# Nanobody substitutions against a Pantoea DUF2767 family protein

The target is a DUF2767 family protein from Pantoea.

Target sequence: MSDYDELSESVYQEACRIVGQLCFMLAENDAETDREQLVYQLQMLLDLMQEYASDYTIALELALEQLSKK

Starting nanobody (VHH), numbered sequentially along the chain: EVQLVESGGGLVKPGGSLRLSCAASGFTVSSNIMAWFRQAPGKEREFVSAIVGEDRTVYARSVKGRFTISRDNAKNSLYLQMNSLRAEDTAVYYCAALIMVTTGGRGPLQVYWGQGTLVTVSS

The predicted pose of the binder on its target:
């Protein structure tokens, strides 16, 4: 198994965790938890952290990509 | 009213340590994403570290292994333990909170900033 394949799986798992945490945060604050809201919040987080949290921001980009598909 | 007050900055020699504190009011630190940023003179504000979930911490590459972010929910406070400090760590350090602000049931995370605490690393 290449290092790339292991990194891809790790990034995918991190992306799933981020989305799940956002869903819980939105629900705790009595906000909508639909796809549009998740995409908006993911974009806000990515804009804040983009250049400095490389592993986490890669996972944010993946989550955005997955939720933005038609 | 959301308020963030940083403290613990100061002058320290290279290799030294400092612990920054951020006292939060008007919201609960455990329910929100909390972060530290810093800004050196003449540079843009840069990400340092965040707590992005219940136990999930994130660090910029330049500080990983040297800085530790933590929180104390009972004191509603955020901390940054800074070890092995270097001259390039000299900056004003800001506490930040990403708080859900809702009007009509639809709201983005909003970023709130403290006023900052100065850390100077010099011989």
């Amino acid at each position: 198994m290449s290092d790339y394949d292991e990194l891809s799986e790790s990034v995918y798992q991190e992306a799933c965790r981020i989305v799940g945490q956002l869903c819980f945060m939105l629900a705790e604050n009595d906000a909508e938890t639909d796809r549009e809201q998740l995409v908006y919040q993911l974009q806000m987080l990515l804009d804040l952290m983009q250049e400095y949290a490389s592993d986490y921001t890669i996972a944010l980009e993946l989550a955005l990509e997955q939720l933005s598909k038609k | 009213e959301v308020q963030l007050v940083e403290s613990g900055g100061g002058l320290v020699k290279p290799g030294g340590s400092l612990r920054l504190s951020c006292a939060a009011s008007g919201f609960t630190v455990s329910s929100n994403i909390m972060a530290w940023f810093r800004q050196a003179p003449g540079k843009e504000r840069e990400f340092v570290s965040a707590i992005v979930g219940e136990d999930r911490t994130v660090y910029a590459r330049s500080v990983k292994g040297r800085f530790t972010i933590s929180r104390d929910n009972a004191k509603n406070s955020l901390y940054l333990q800074m070890n092995s400090l270097r001259a390039e760590d000299t900056a004003v350090y800001y506490c930040a909170a990403l708080i859900m602000v809702t009007t009509g049931g639809r709201g983005p995370l909003q970023v709130y900033w403290g006023q900052g605490t100065l850390v100077t690393v010099s011989s």

Structures and outcomes alike are computed rather than measured, with each effect drawn from a comparison of predicted interfaces.

## 1. S31K

Our model suggests that S31K, in CDR1, has no appreciable effect on recognition of the target. A long, positive side chain replaces a small polar one, but neither version is placed reliably enough to interpret its contacts. The starting design remains the parent sequence.

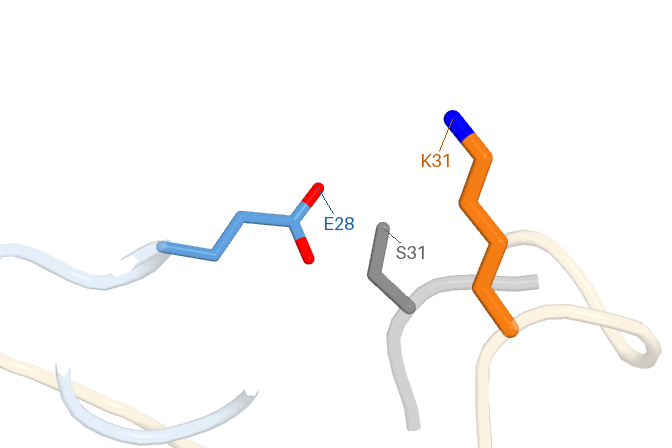
S31K near target E28, with the old side chain in gray, the new one in orange and the target in blue. In every panel, a dashed line is a polar contact in that particular model; a bond that most other predictions lack is treated as absent in the text.

## 2. G105V

After G105V, the binder is predicted to hold the target more loosely than the parent sequence does. Valine may restrict the CDR3 backbone where glycine leaves it flexible, although there is no dependable pose to check this against. G105 stays.

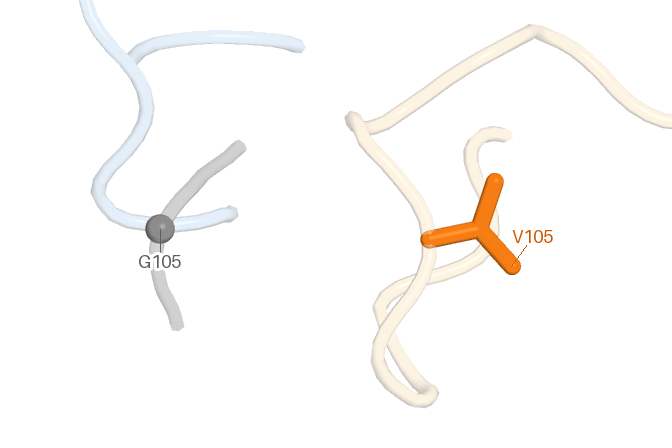
G105V, with the old binder laid onto the new pose and no target residue close enough to draw.

## 3. I33E

In silico, the I33E mutant's affinity declines relative to the parent sequence. The substitution puts a negative charge at a hydrophobic CDR1 position. Both complexes are too uncertain to reveal a cause, and isoleucine is retained.

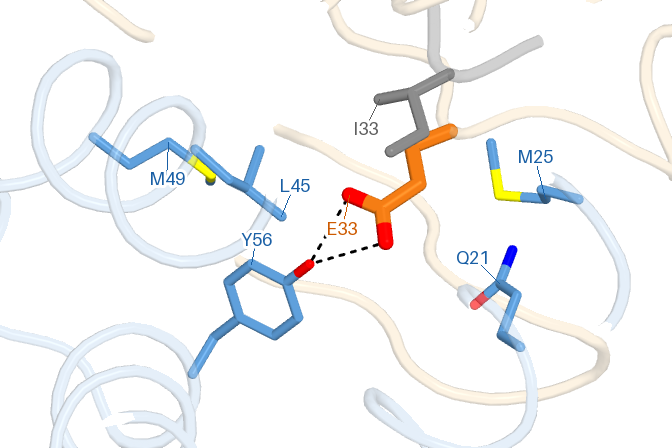
I33E with target Q21, M25, L45, M49 and Y56.

## 4. L109F

For L109F, the model expects binding to fall. This CDR3 side chain remains hydrophobic but becomes larger and aromatic. With neither version convincingly docked, a poorer fit is only a guess. The substitution is dropped.

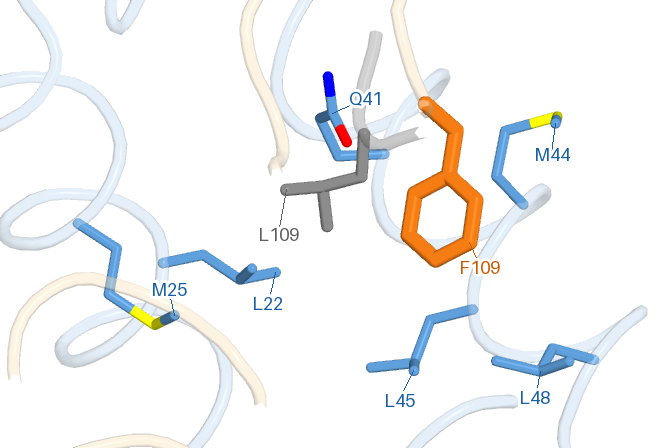
L109F with target L22, M25, Q41, M44, L45 and L48.

## 5. V58T

Our model suggests that V58T hinders recognition of the target. Threonine preserves the branched shape of this CDR2 residue while exchanging a methyl for a hydroxyl. The binding mode is unresolved, so no contact explains the decline. V58 stays.

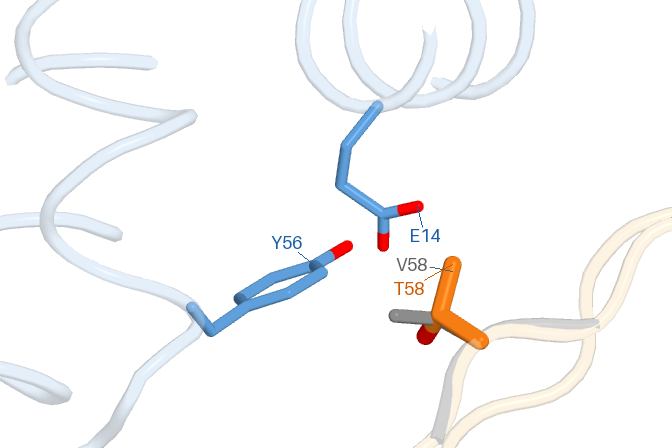
V58T with target E14 and Y56, the old binder superimposed on the new pose.

## 6. M100K

With M100K, the modelled grip on the target is looser than that of the parent sequence. Lysine has a reach similar to methionine's but adds a charge to CDR3. That charge may be unwelcome, though neither pose is trustworthy. Methionine is kept.

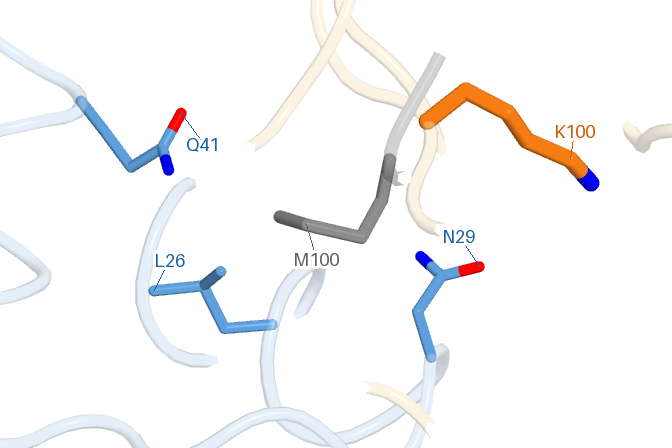
M100K with target L26, N29 and Q41.

## 7. V58I

The V58I mutant's computed affinity drops below that of the parent sequence, again without reliable contacts to explain it. Both a larger and a more polar replacement fare worse here, hinting that valine's size and hydrophobicity each matter. The parent sequence is unchanged.

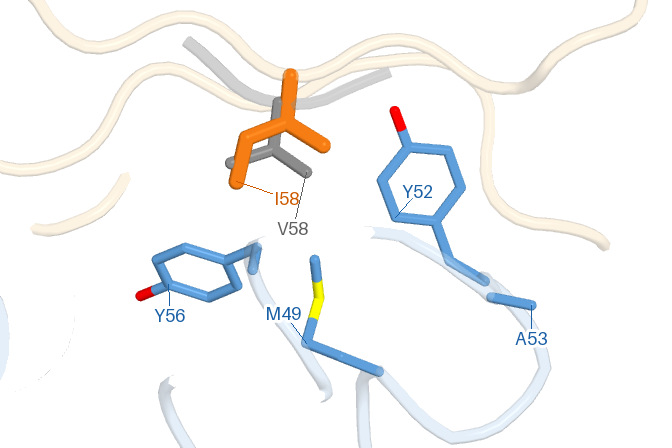
V58I with target M49, Y52, A53 and Y56.

## 8. R56W

For R56W, the model expects binding to rise. The arginine version has no well-defined position on the target, whereas the mutant settles into one. In CDR2, W56 lies against target E14, I18 and L60 and hydrogen-bonds to E14.

Tryptophan plausibly suits this mixed patch because its broad ring covers hydrophobic side chains while its NH can serve a polar partner. The mutant becomes the parent sequence.

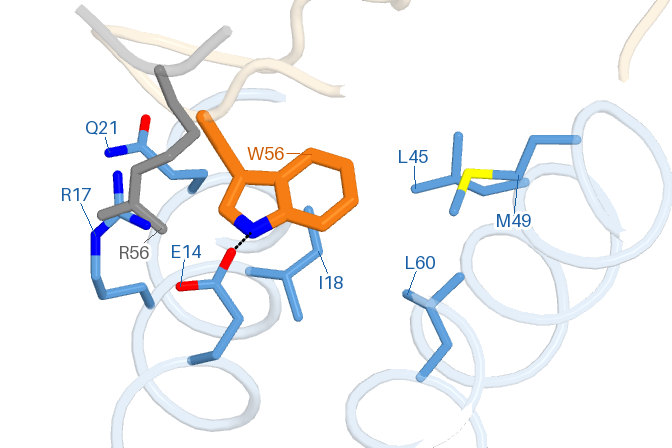
R56W with target E14, R17, I18, Q21, L45, M49 and L60.

## 9. L98F

Our model suggests that L98F impairs recognition. In the parent sequence, L98 of CDR3 rests on the target's helical residues M44 and L48. With phenylalanine, the complex is no longer predicted with confidence. The rigid ring probably fits this spot less well than leucine, which is retained.

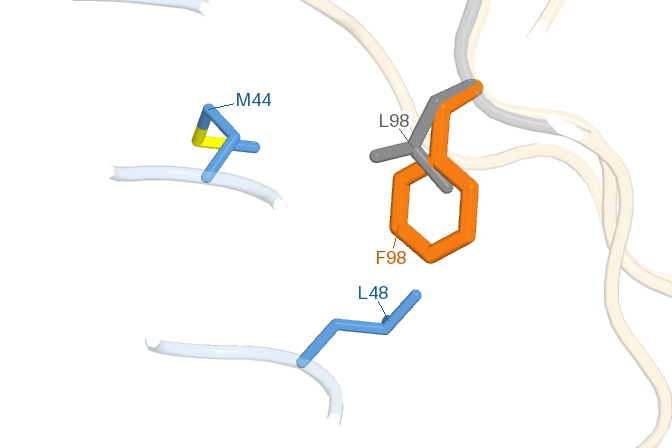
L98F laid onto the earlier design's pose, with target M44 and L48.

## 10. R106T

After R106T, the binder is expected to hold on less tightly than the parent sequence does. R106 in CDR3 forms salt bridges with target D34 and E36 and leans against E32, whereas the mutant has no reliable pose. Threonine lacks both the charge and the length that this acidic cluster appears to favor. R106 stays.

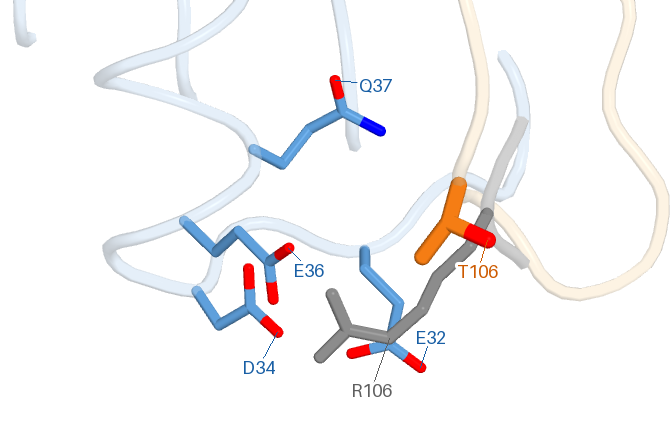
R106T with target E32, D34, E36 and Q37.

## 11. P108R

In silico, the P108R mutant's affinity improves over the parent sequence. Proline at this CDR3 position only grazes target Y40, while arginine packs against it, perhaps because a long side chain with a flat, positive tip complements an aromatic ring.

Elsewhere, binder K64 gains a salt bridge to target D55, and binder M100 gains contact with target M25 and N29. Binder S31 loses its hydrogen bonds to target E28 and N29, and binder F47 leaves target L48, so the benefit may reflect more than the local contact. P108R is carried forward alongside R56W.

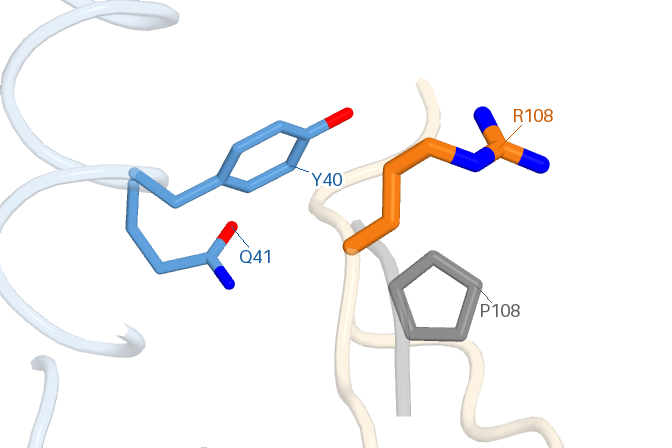
P108R with target Y40 and Q41, the old binder overlaid on the new pose.

## 12. G107W

For G107W, the model expects binding to fall sharply. The backbone of G107, in CDR3, hydrogen-bonds to target Q37 and Q41. Tryptophan keeps only the Q41 bond and lies against target N29 and A31.

The pose shifts, bringing binder framework residues F37 and R45 onto target Y52. Binder M100 and T102 lose their interactions with target N29, and binder K64 loses its salt bridge. The loop seems unable to take this side chain without moving, and glycine is kept.

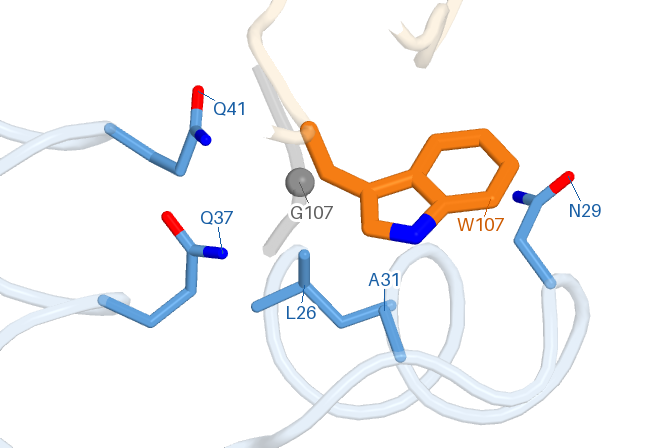
G107W with target L26, N29, A31, Q37 and Q41.

## 13. M100L

Our model suggests that M100L weakens recognition. Methionine reaches from CDR3 to target M25, L26, N29 and Q41, but leucine reaches only L26 and N29. Binder T102 also trades its hydrogen bond to the target N29 backbone for simple packing.

Together with M100K, tried before there was a reliable pose, this points to a preference for a long, unbranched, uncharged side chain. M100 stays.

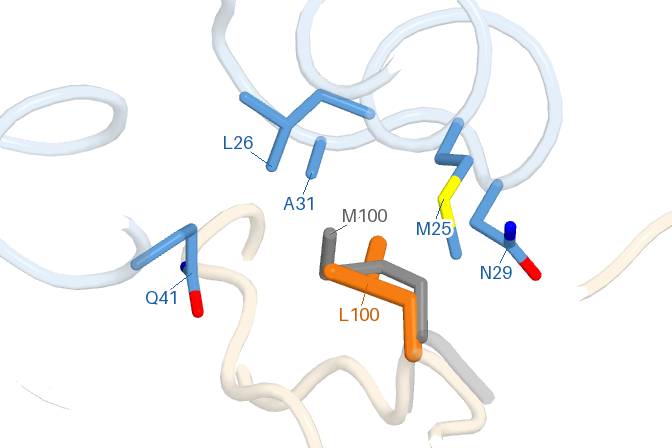
M100L with target M25, L26, N29, A31 and Q41.

## 14. V111P

After V111P, the binder is predicted to hold the target about as tightly as the parent sequence does. V111 in CDR3 touches target L48, whereas proline makes no lasting contact, and binder L109 also loses its packing on target M44. The contacts do not explain why these losses cost so little. The substitution is not adopted.

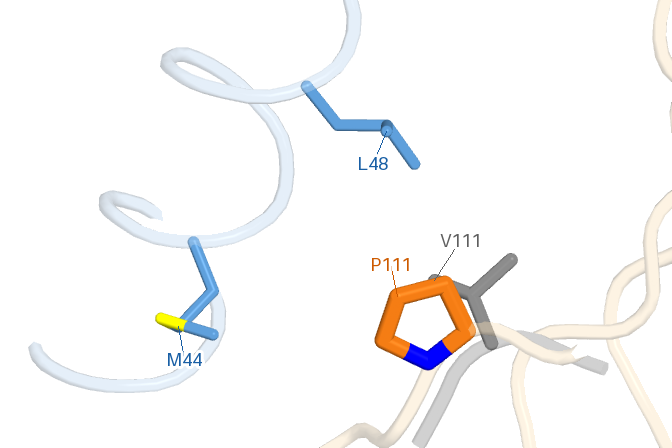
V111P with target M44 and L48.

## 15. G107S

The G107S mutant's computed affinity declines steeply relative to the parent sequence. Like tryptophan, serine retains the backbone hydrogen bond to target Q41 and loses the one to Q37. The pose shifts again: binder F37 moves from target L48 to Y52, binder W56 leaves target Y56, and binder K64 parts from target D55.

Since small and large replacements are both so costly, this position probably needs glycine's backbone freedom or its lack of a side chain. G107 is retained.

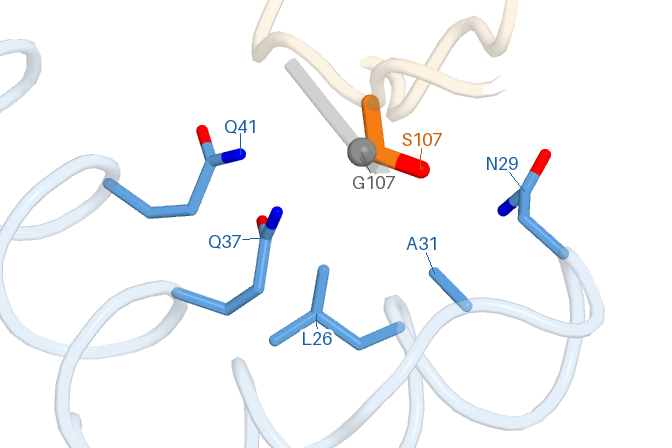
G107S with target L26, N29, A31, Q37 and Q41.

## 16. N32R

For N32R, the model expects binding to strengthen. N32 in CDR1 only brushes target M25, and arginine has no persistent target contact. Elsewhere, binder V52 gains a backbone hydrogen bond to target Q21, while binder K64 loses its salt bridge with target D55.

Direct contacts do not account for the gain, which might come from a loop adjustment or from longer-range attraction to the acidic target. N32R joins the parent sequence.

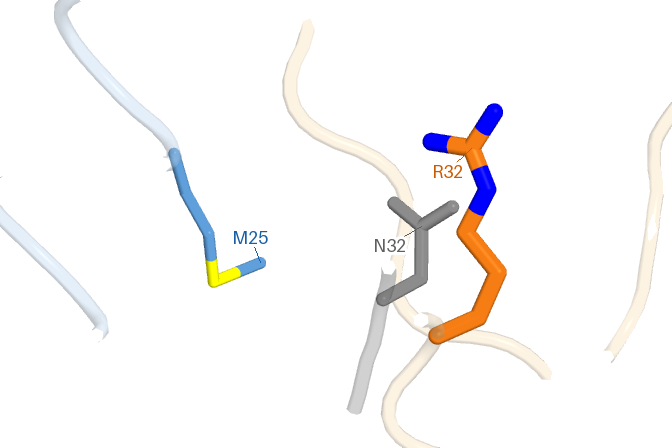
N32R with target M25.

## 17. L98V

Our model suggests that L98V severely hinders recognition. Leucine in CDR3 covers target M44 and L48, but the shorter valine scarcely reaches L48. The binder shifts, losing its F37 contact with target L48, its F47 contact with target M49 and its V52 hydrogen bond to target Q21.

A new salt bridge from binder R32 to target E28 and packing of binder V58 on target A53 evidently do not compensate. With phenylalanine also disfavored, the site seems to need leucine's size and shape. L98 stays.

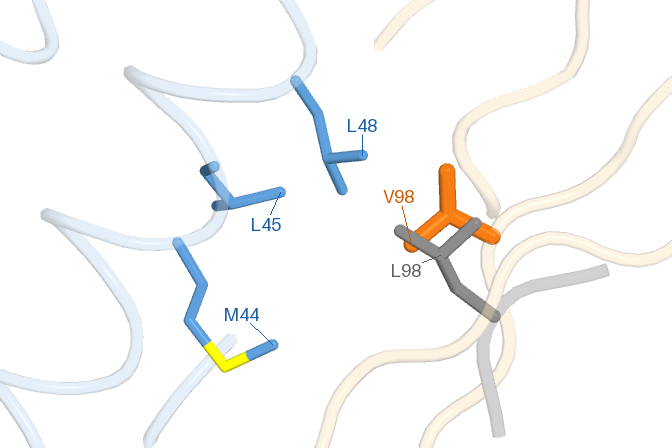
L98V with target M44, L45 and L48.

## The resulting design

The best design combines R56W, P108R and N32R. It is predicted to bind far better than the starting nanobody, with moderate confidence in the modelled interface.

Final sequence: EVQLVESGGGLVKPGGSLRLSCAASGFTVSSRIMAWFRQAPGKEREFVSAIVGEDWTVYARSVKGRFTISRDNAKNSLYLQMNSLRAEDTAVYYCAALIMVTTGGRGRLQVYWGQGTLVTVSS

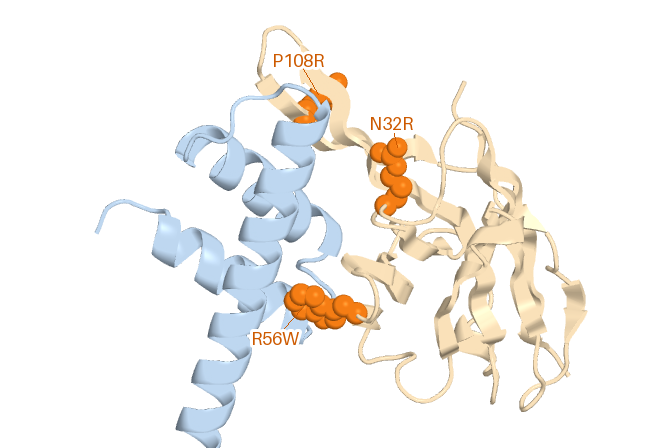
The whole final complex, with the target in pale blue, the binder in pale orange and the side chains that differ from the start as orange spheres.

## What this target wants from a binder

The predictions favor a large aromatic residue at binder position 56, where tryptophan ends up against target E14, R17, I18 and Y56. Nearby, binder V52 and V58 also meet target Y56.

CDR3 carries much of the remaining interface. Its hydrophobic positions favor particular shapes: leucine at 98 on target M44 and L48, methionine at 100 among target M25, L26, N29 and Q41, and leucine at 109 on target M44 and L45. Its polar stretch favors arginine at 106 for salt bridges, finally with target E32 and D34, glycine at 107 for backbone bonds to target Q37 and Q41, and arginine at 108 against target Y40.

Arginine is also preferred at binder position 32, apparently indirectly. Framework residues F37, E46 and F47 together cover target L48, M49 and Y52, though no mutant tests them.

The substitutions most worth avoiding are those that add a side chain at binder position 107 or shorten binder L98, since both shift the pose and greatly weaken predicted binding. The predictions also disfavor phenylalanine at binder positions 98 and 109, a branched or charged residue at 100, and a short, neutral one at 106.